The starting design is an antibody Fv with these chains: VH: QITLKESGPTLVKPTQTLTLTCTVSGFSLTDYGVHWIRQPPGKALEWLGVIYASGEKDYNAAFMSRLTITKDNSKNQVVLTMNNMDPVDTATYYCARTIKRIYGLVYWGQGTLVTVSS VL: DIQMTQSPSSLSASVGDRVTITCKASQDISEFLAWYQQKPGKAPKLLIYDASSRYTGVPDRFSGSGYGTDFTFTISSLQPEDIATYFCQQYLKTPWTFGQGTKLEIK

It sits against the archaeal signal recognition particle 19 kDa protein: MAYDDDTAIVLWPEYFDSGLTRAQGRRLPTALCVKQPSLDMIAKGAILLDLEYRVIEDKSYPSDWPSKRGCVRVEKGKMKKSEILPKIGEILVKNQK

Predicted complex (target, then binder):
Amino acid sequence: MAYDDDTAIVLWPEYFDSGLTRAQGRRLPTALCVKQPSLDMIAKGAILLDLEYRVIEDKSYPSDWPSKRGCVRVEKGKMKKSEILPKIGEILVKNQK
Amino acid sequence: QITLKESGPTLVKPTQTLTLTCTVSGFSLTDYGVHWIRQPPGKALEWLGVIYASGEKDYNAAFMSRLTITKDNSKNQVVLTMNNMDPVDTATYYCARTIKRIYGLVYWGQGTLVTVSS
Amino acid sequence: DIQMTQSPSSLSASVGDRVTITCKASQDISEFLAWYQQKPGKAPKLLIYDASSRYTGVPDRFSGSGYGTDFTFTISSLQPEDIATYFCQQYLKTPWTFGQGTKLEIK
Repeated sequence: MAYDDDTAIVLWPEYFDSGLTRAQGRRLPTALCVKQPSLDMIAKGAILLDLEYRVIEDKSYPSDWPSKRGCVRVEKGKMKKSEILPKIGEILVKNQK
Repeated sequence: QITLKESGPTLVKPTQTLTLTCTVSGFSLTDYGVHWIRQPPGKALEWLGVIYASGEKDYNAAFMSRLTITKDNSKNQVVLTMNNMDPVDTATYYCARTIKRIYGLVYWGQGTLVTVSS
Repeated sequence: DIQMTQSPSSLSASVGDRVTITCKASQDISEFLAWYQQKPGKAPKLLIYDASSRYTGVPDRFSGSGYGTDFTFTISSLQPEDIATYFCQQYLKTPWTFGQGTKLEIK
């Protein structure tokens, strides 16, 4: 039985933040992270991966509480979360200026 | 060929509940969300809400207390229900969909005019 | 909610004129902006997405620019068939919101 058959996942900016440690929420190697990723950067990544998204501004990642950086909720479709995160990271790195 | 078509009553009395059905073809409701938008005569378009492929919903807060969007994936139908209709709710109602990699609303139904009058 | 304010509300121009319509967002929406054309009795048609990208089949005379809060839509040489209402729409955050529209007439 698949315990994670949820079709939507939450993408927190902390996952992709090169200024954070993994304990603080970073989920990718720093080479796939950017400084202070914004919700619009993550939303653009979702669009380029053909994922429906919803920006949520009023939530905080648990290990970075009081930040209120928000998150992007995506409909993962047929991709796994483990595939989505690195691909978003790649897009963020390619698009940073 | 991708199509969306709105159907339902064209005349509703104040306080009554409006139910509109969007029937889709050429794509699966398990792959794409469907948006509801309305346009009062001569006025701006208003986004009402969306039901996502997963079945999750997002409503415009201005309508959230009286708006429900549901779907039946096997029937290719998305249903808008709006309670307590008022003459100011007179509008053309559309259902619409985006396409992959473009978030503009590309596919629109023809729209259905709903008049709320005594 | 993100409010979209268009200017002008109506515009009269001659065939061949350059037409410019502006749209201002109440907060930063990056490039998450679309422009639509709507003729009477018809559903809107997407012209521009991502602020500046033309949708398939849209003539080259239609263009868009801008980033953040200030956006511009331009018809480089107005044609008779361009009589319509034009409006912007942001899609960064729900609720998705539309400008009030600009009604374009031929003098």

Every structure and binding outcome here is a computed prediction, with no measurement behind it. Residues are numbered sequentially along each chain, not by an antibody scheme.

VL rests on a target helix, with VL Phe32 lying along the stretch from Asp40 to Ile47, while CDR-L3 reaches the neighbouring strand. In VH, CDR-H3 covers the end of that helix and the loop around target Asp50, and CDR-H2 meets target Glu52, Arg54, Arg73 and Glu75. Each step makes one mutation in the incumbent, the best design so far.

Should we expect VL K93S to boost binding?

Result: No, expect a steep decline. VL Lys93, in CDR-L3, lies against target Val55 and Glu57 and forms a salt bridge with the glutamate. The serine variant cannot be placed reliably on the target. Serine lacks both the reach and the charge, and either loss could matter.

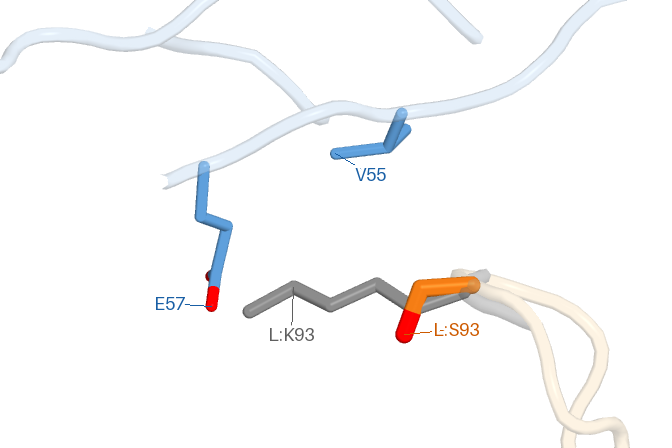
VL K93S is overlaid on the incumbent's pose, with the old side chain gray, the new one orange, and target Val55 and Glu57 blue. Each close-up shows one of several predicted models, with close polar atoms joined by dashes; the discussion ignores those that don't recur across predictions.

What binding outcome should we expect from VH Y103D?

Result: Likely much impaired relative to the incumbent. VH Tyr103, in CDR-H3, rests on target Ile47 and Tyr53 and hydrogen-bonds to the backbone of target Leu51. No dependable pose emerges with aspartate, which would put a short, water-loving acid against a largely nonpolar surface.

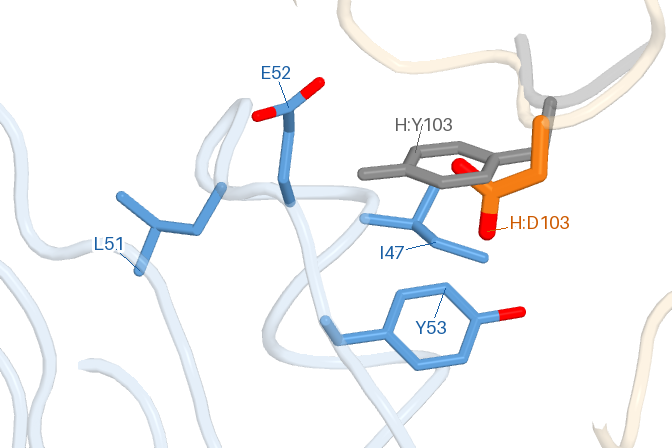
VH Y103D is overlaid near target Ile47, Leu51, Glu52 and Tyr53.

Does VL K93L improve binding, or is it a liability?

Result: It is predicted to be a serious liability. Leucine could in principle cover target Val55, but it cannot pair with target Glu57 as lysine does, and the variant's placement is uncertain. Taken with serine, this suggests that hydrocarbon bulk is no substitute for the positive charge.

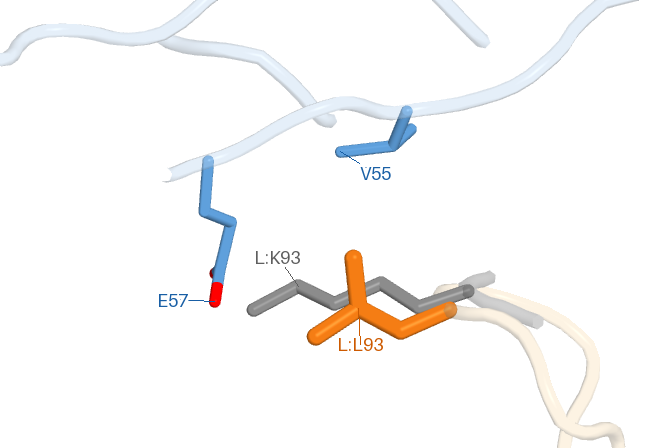
VL K93L is superimposed beside target Val55 and Glu57.

Does VH Y103N make a better or a worse binder?

Result: A worse binder, by prediction. Asparagine can make hydrogen bonds, but it has no ring to lay across target Ile47 and Tyr53, and the complex is left poorly defined. The penalty is smaller than with aspartate, perhaps because a neutral amide is easier to bury than a charge.

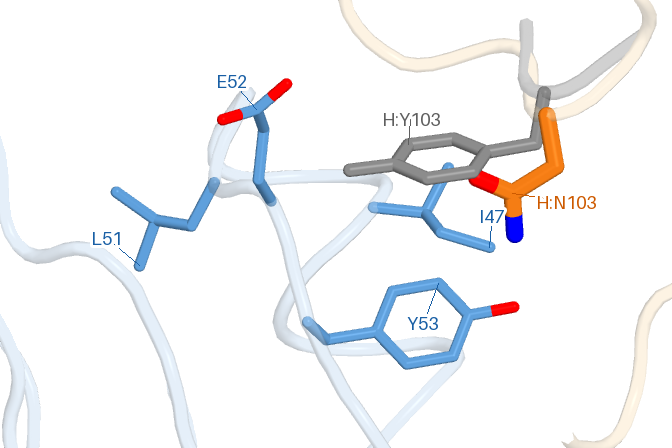
VH Y103N is superimposed among target Ile47, Leu51, Glu52 and Tyr53.

Should VH D58E go into an affinity-maturation round?

Result: No; it seems to undermine predicted binding badly. VH Asp58, in CDR-H2, lies against target Arg54. Glutamate keeps the charge and adds just one methylene, yet yields no trustworthy pose. The spacing may be tight, but the contacts do not explain so large a drop.

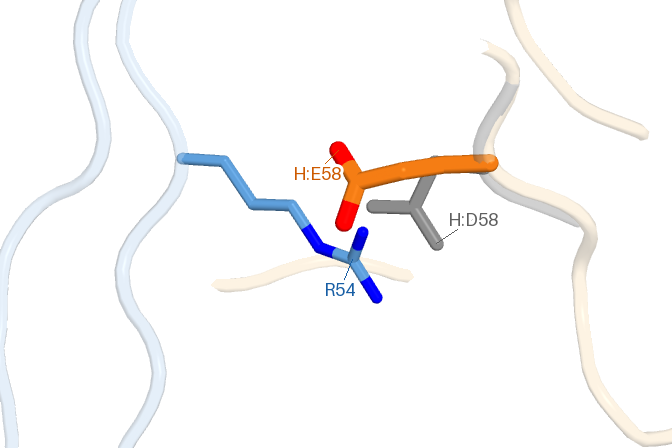
VH D58E is overlaid next to target Arg54.

In which direction does VH S54R push binding?

Result: Sharply downward, in the prediction. VH Ser54, in CDR-H2, makes both backbone and side-chain hydrogen bonds with target Glu75. Arginine might look like a natural partner for that acid, but the variant finds no clear placement. A close approach that suits a hydroxyl probably leaves too little room for a long side chain.

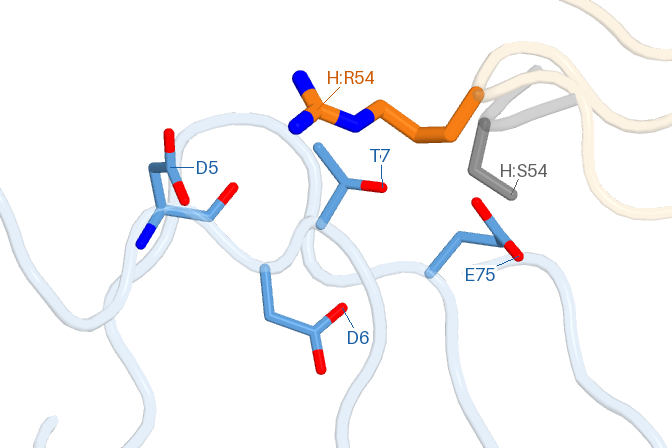
VH S54R is overlaid near target Asp5, Asp6, Thr7 and Glu75.

Can we expect a boost from VL F32E?

Result: No, expect a large decline. The ring of VL Phe32, in CDR-L1, touches Asp40, Ala43, Lys44 and Ile47 on the target helix and Tyr53 on the adjacent strand. With glutamate the pose is unresolved. Any attraction to target Lys44 is presumably outweighed by the lost packing and the nearness of target Asp40.

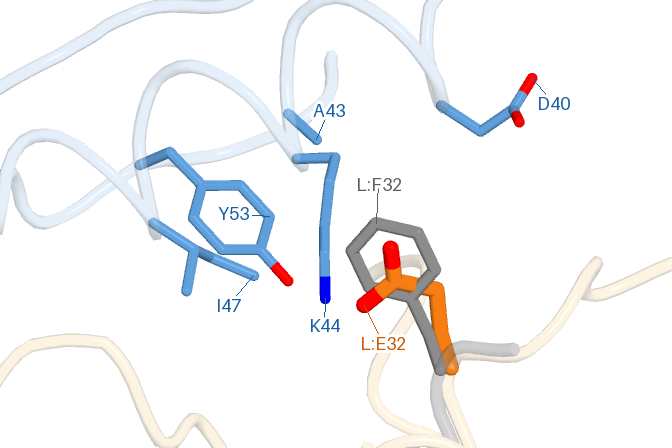
VL F32E is superimposed against target Asp40, Ala43, Lys44, Ile47 and Tyr53.

How should VL K93R compare with the incumbent?

Result: Likely comparable in predicted binding, so lysine stays. Arginine keeps the contacts with target Val55 and Glu57, salt bridge included. Elsewhere, VH Glu56 no longer sits close to the like charge of target Glu75, with no evident benefit. Set beside serine and leucine, arginine argues that VL position 93 needs a long, positive side chain.

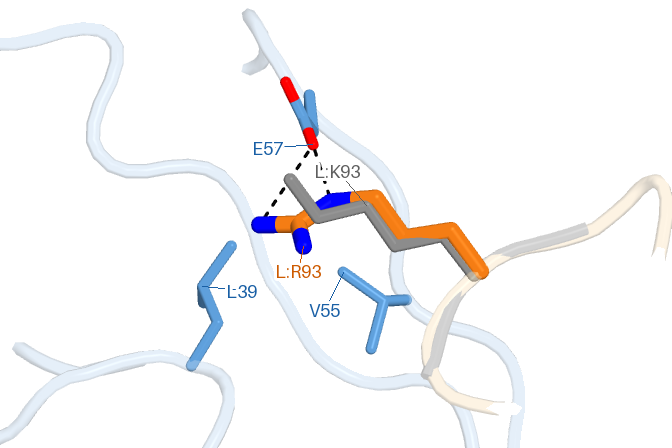
VL K93R appears with target Leu39, Val55 and Glu57.

Is VH R101M an improvement or a liability?

Result: A major liability, as modelled. VH Arg101, in CDR-H3, hydrogen-bonds to the backbone of target Leu48 and holds target Asp50 through packing, a salt bridge and a backbone hydrogen bond. The methionine variant has no convincing pose. Its side chain keeps much of the length, so the missing charge and hydrogen-bond donors are the probable cause.

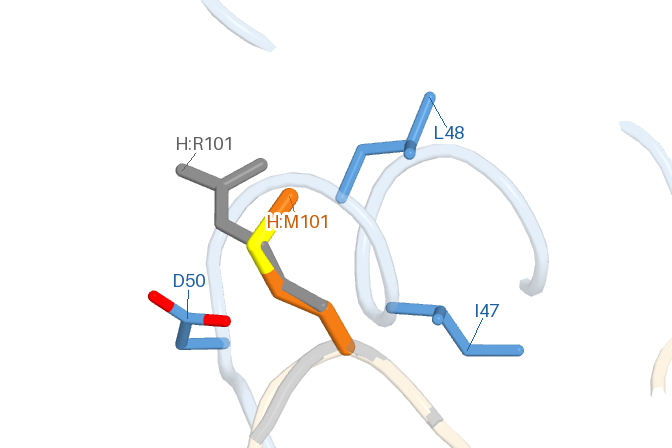
VH R101M is overlaid beside target Ile47, Leu48 and Asp50.

Would you judge the binder better or worse with VH D58K?

Result: Far worse, the prediction says. Where aspartate offers target Arg54 an opposite charge, lysine brings a like one. Repulsion is a reasonable inference, although the variant's position is too uncertain to show it.

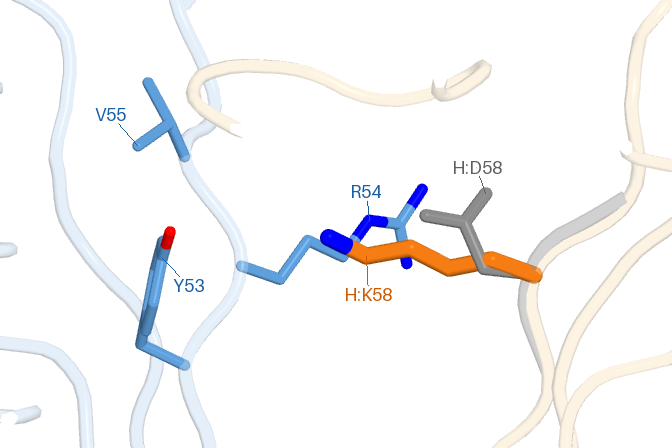
VH D58K is superimposed near target Tyr53, Arg54 and Val55.

Does VH K100R belong in a maturation round?

Result: No; it is expected to undermine binding severely. VH Lys100, in CDR-H3, leans on target Asp50. Arginine preserves the charge, yet no reliable arrangement is found. Its broad, flat tip may fit poorly, though the contacts leave the reason open. The swap tolerated at VL position 93 does not transfer here.

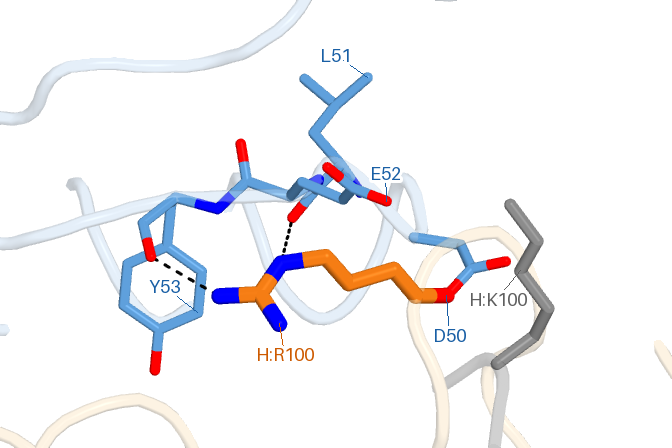
VH K100R is shown with target Asp50, Leu51, Glu52 and Tyr53.

Which way does VH Y103I move binding?

Result: Downward, as computed. Isoleucine is hydrophobic enough for target Ile47 and Tyr53, but it has neither tyrosine's flat face nor a hydroxyl for the target backbone, and its pose remains in doubt. With aspartate and asparagine also losing, the site appears to favor ring and hydroxyl together, though these steps do not separate their roles.

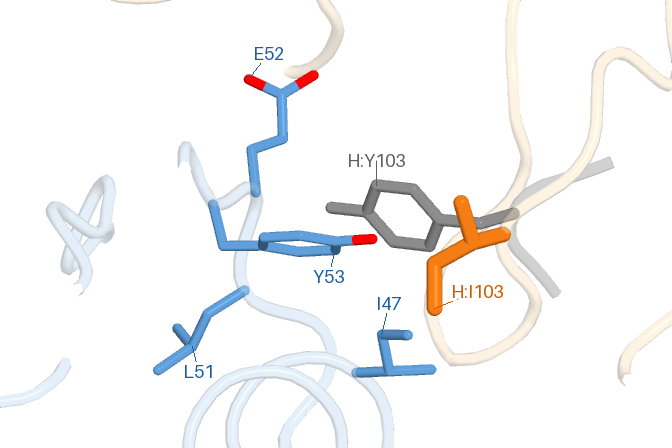
VH Y103I is overlaid among target Ile47, Leu51, Glu52 and Tyr53.

Should we expect VL E31S to boost binding?

Result: Yes, a large boost is predicted, and this variant becomes the incumbent. VL Glu31, in CDR-L1, forms a salt bridge with target Lys44, and serine replaces it with a hydrogen bond to the same residue. That lysine already has an acidic partner in VL Asp50. A second acid may add little attraction while costing more to strip of water, so a small neutral hydroxyl could be the better bargain.

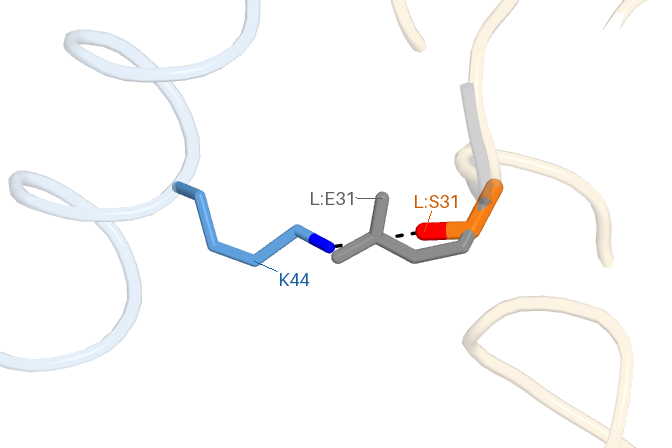
VL E31S is shown facing target Lys44.

What is the expected outcome of VH A53G?

Result: Likely improved, and the glycine is carried forward with VL Ser31. In the incumbent, VH Ala53 of CDR-H2 only grazes target Glu52 and Glu75, and glycine does the same. Nearby, however, VH Glu56 is no longer close to target Glu75. A more flexible loop may ease that repulsion, but the same relief accompanies VL K93R without a gain, so it is at best a partial explanation.

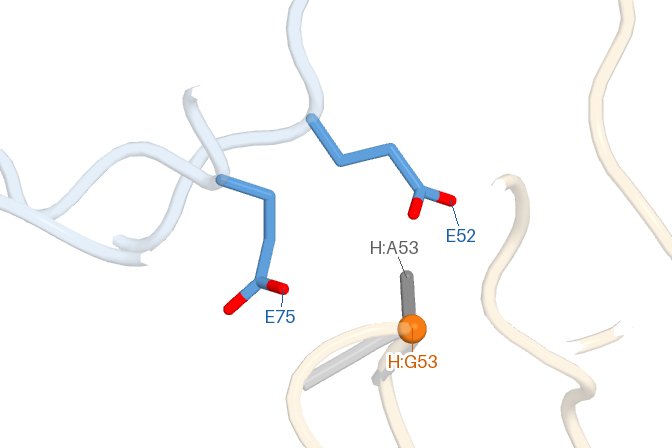
VH A53G appears with target Glu52 and Glu75.

Does VL F32N help binding, or is it a liability?

Result: It is a heavy liability in the prediction. Asparagine is small and polar beside the ring that spans the target helix and target Tyr53, and the variant takes up no well-defined position. Since a neutral replacement fails as glutamate does, losing the broad nonpolar face is probably the main problem in both.

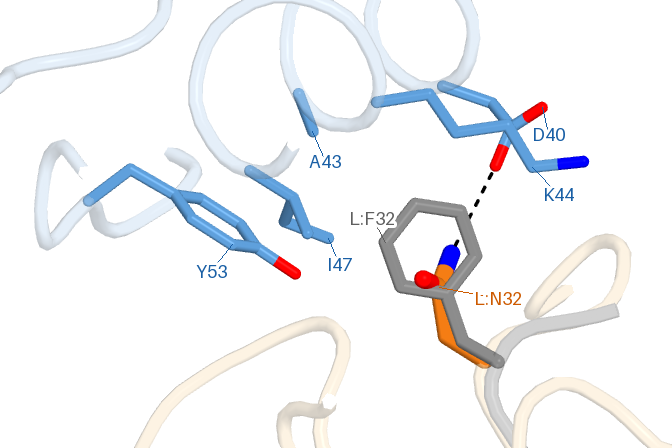
VL F32N is shown with target Asp40, Ala43, Lys44, Ile47 and Tyr53.

Made in the present incumbent, does VH D58K give a better or a worse binder?

Result: A worse binder is predicted, though the drop is less severe than before. VH Asp58 now has a salt bridge with target Arg54. Lysine still lies against that arginine but sets positive beside positive, which supports the earlier inference of repulsion. A new contact between VH Glu56 and target Tyr3 does not make up the difference.

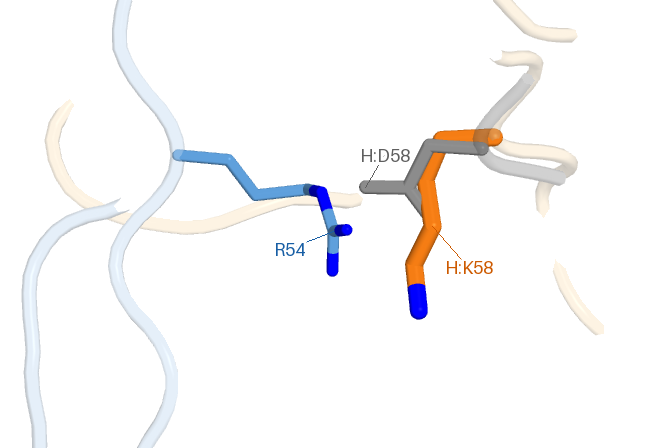
VH D58K appears beside target Arg54.

Should VL Y91Q go into the maturation round?

Result: No; it seems to weaken modelled binding. VL Tyr91, in CDR-L3, makes a backbone hydrogen bond to target Tyr53, and glutamine keeps it. The differences lie elsewhere: VH Arg101 loses its backbone hydrogen bond to target Asp50, and VH Glu56 again approaches target Glu75. The ring may therefore help to position the neighbouring VH loops.

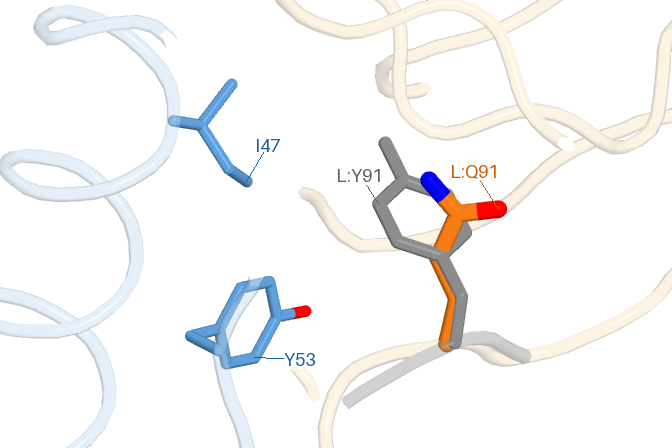
VL Y91Q is shown near target Ile47 and Tyr53.

In which direction does VH T98I push binding?

Result: Upward, by prediction, and the variant becomes the incumbent. VH Thr98, in CDR-H3, scarcely reaches target Glu52, whereas isoleucine settles against it. VH Lys100 also gains contact with target Glu52, and VH Arg101 with target Leu48. Isoleucine keeps threonine's branched shape and adds nonpolar bulk, plausibly covering the glutamate's hydrocarbon stem and seating the loop more snugly.

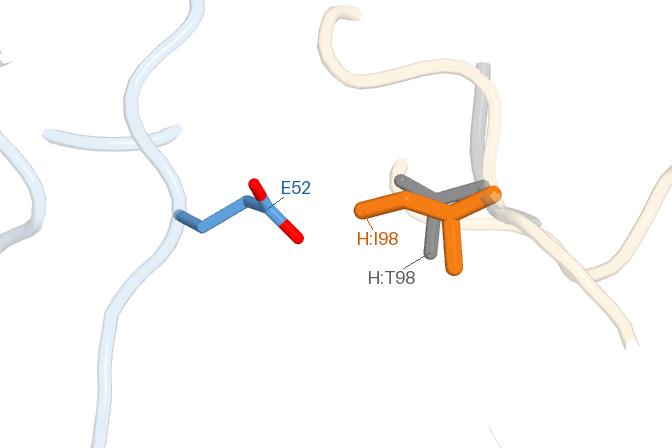
VH T98I appears next to target Glu52.

The best design of the series carries VL E31S, VH A53G and VH T98I, and it ranks far above the start, with a confidently predicted interface.

Its chains are: VH: QITLKESGPTLVKPTQTLTLTCTVSGFSLTDYGVHWIRQPPGKALEWLGVIYGSGEKDYNAAFMSRLTITKDNSKNQVVLTMNNMDPVDTATYYCARIIKRIYGLVYWGQGTLVTVSS VL: DIQMTQSPSSLSASVGDRVTITCKASQDISSFLAWYQQKPGKAPKLLIYDASSRYTGVPDRFSGSGYGTDFTFTISSLQPEDIATYFCQQYLKTPWTFGQGTKLEIK

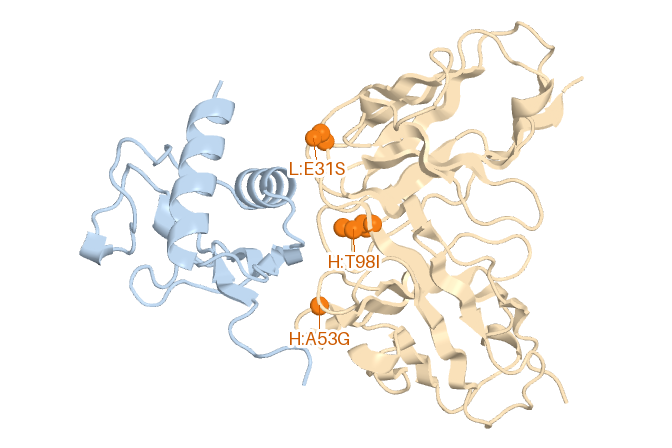
The whole complex shows the target in pale blue and the binder in pale orange, with side chains that differ from the start as orange spheres.

So what does this target want from a binder? The predictions favor an aromatic centre, with VL Phe32 and VH Tyr103 covering target Ile47 and Tyr53. In the best design, that VH tyrosine hydrogen-bonds to the backbone of target Tyr53, and VL Tyr91 appears to give support. Around this centre they favor matched charges: VH Arg101 for target Asp50, VH Asp58 for target Arg54, and lysine or arginine at VL position 93 for target Glu57.

Small residues are preferred at VL position 31 and VH position 54, where serines hydrogen-bond to target Lys44 and Glu75 respectively, and at VH position 53, where glycine outranks alanine. VH position 98 does better with the nonpolar bulk of isoleucine against target Glu52.

The predictions argue against giving up the central rings, removing the positive charge at VH position 101 or VL position 93, and facing target Arg54 with a lysine. They also warn that matching charge is not enough: VL position 31 is better off without its acid, VH position 58 favors aspartate over glutamate, and VH position 100 favors lysine over arginine.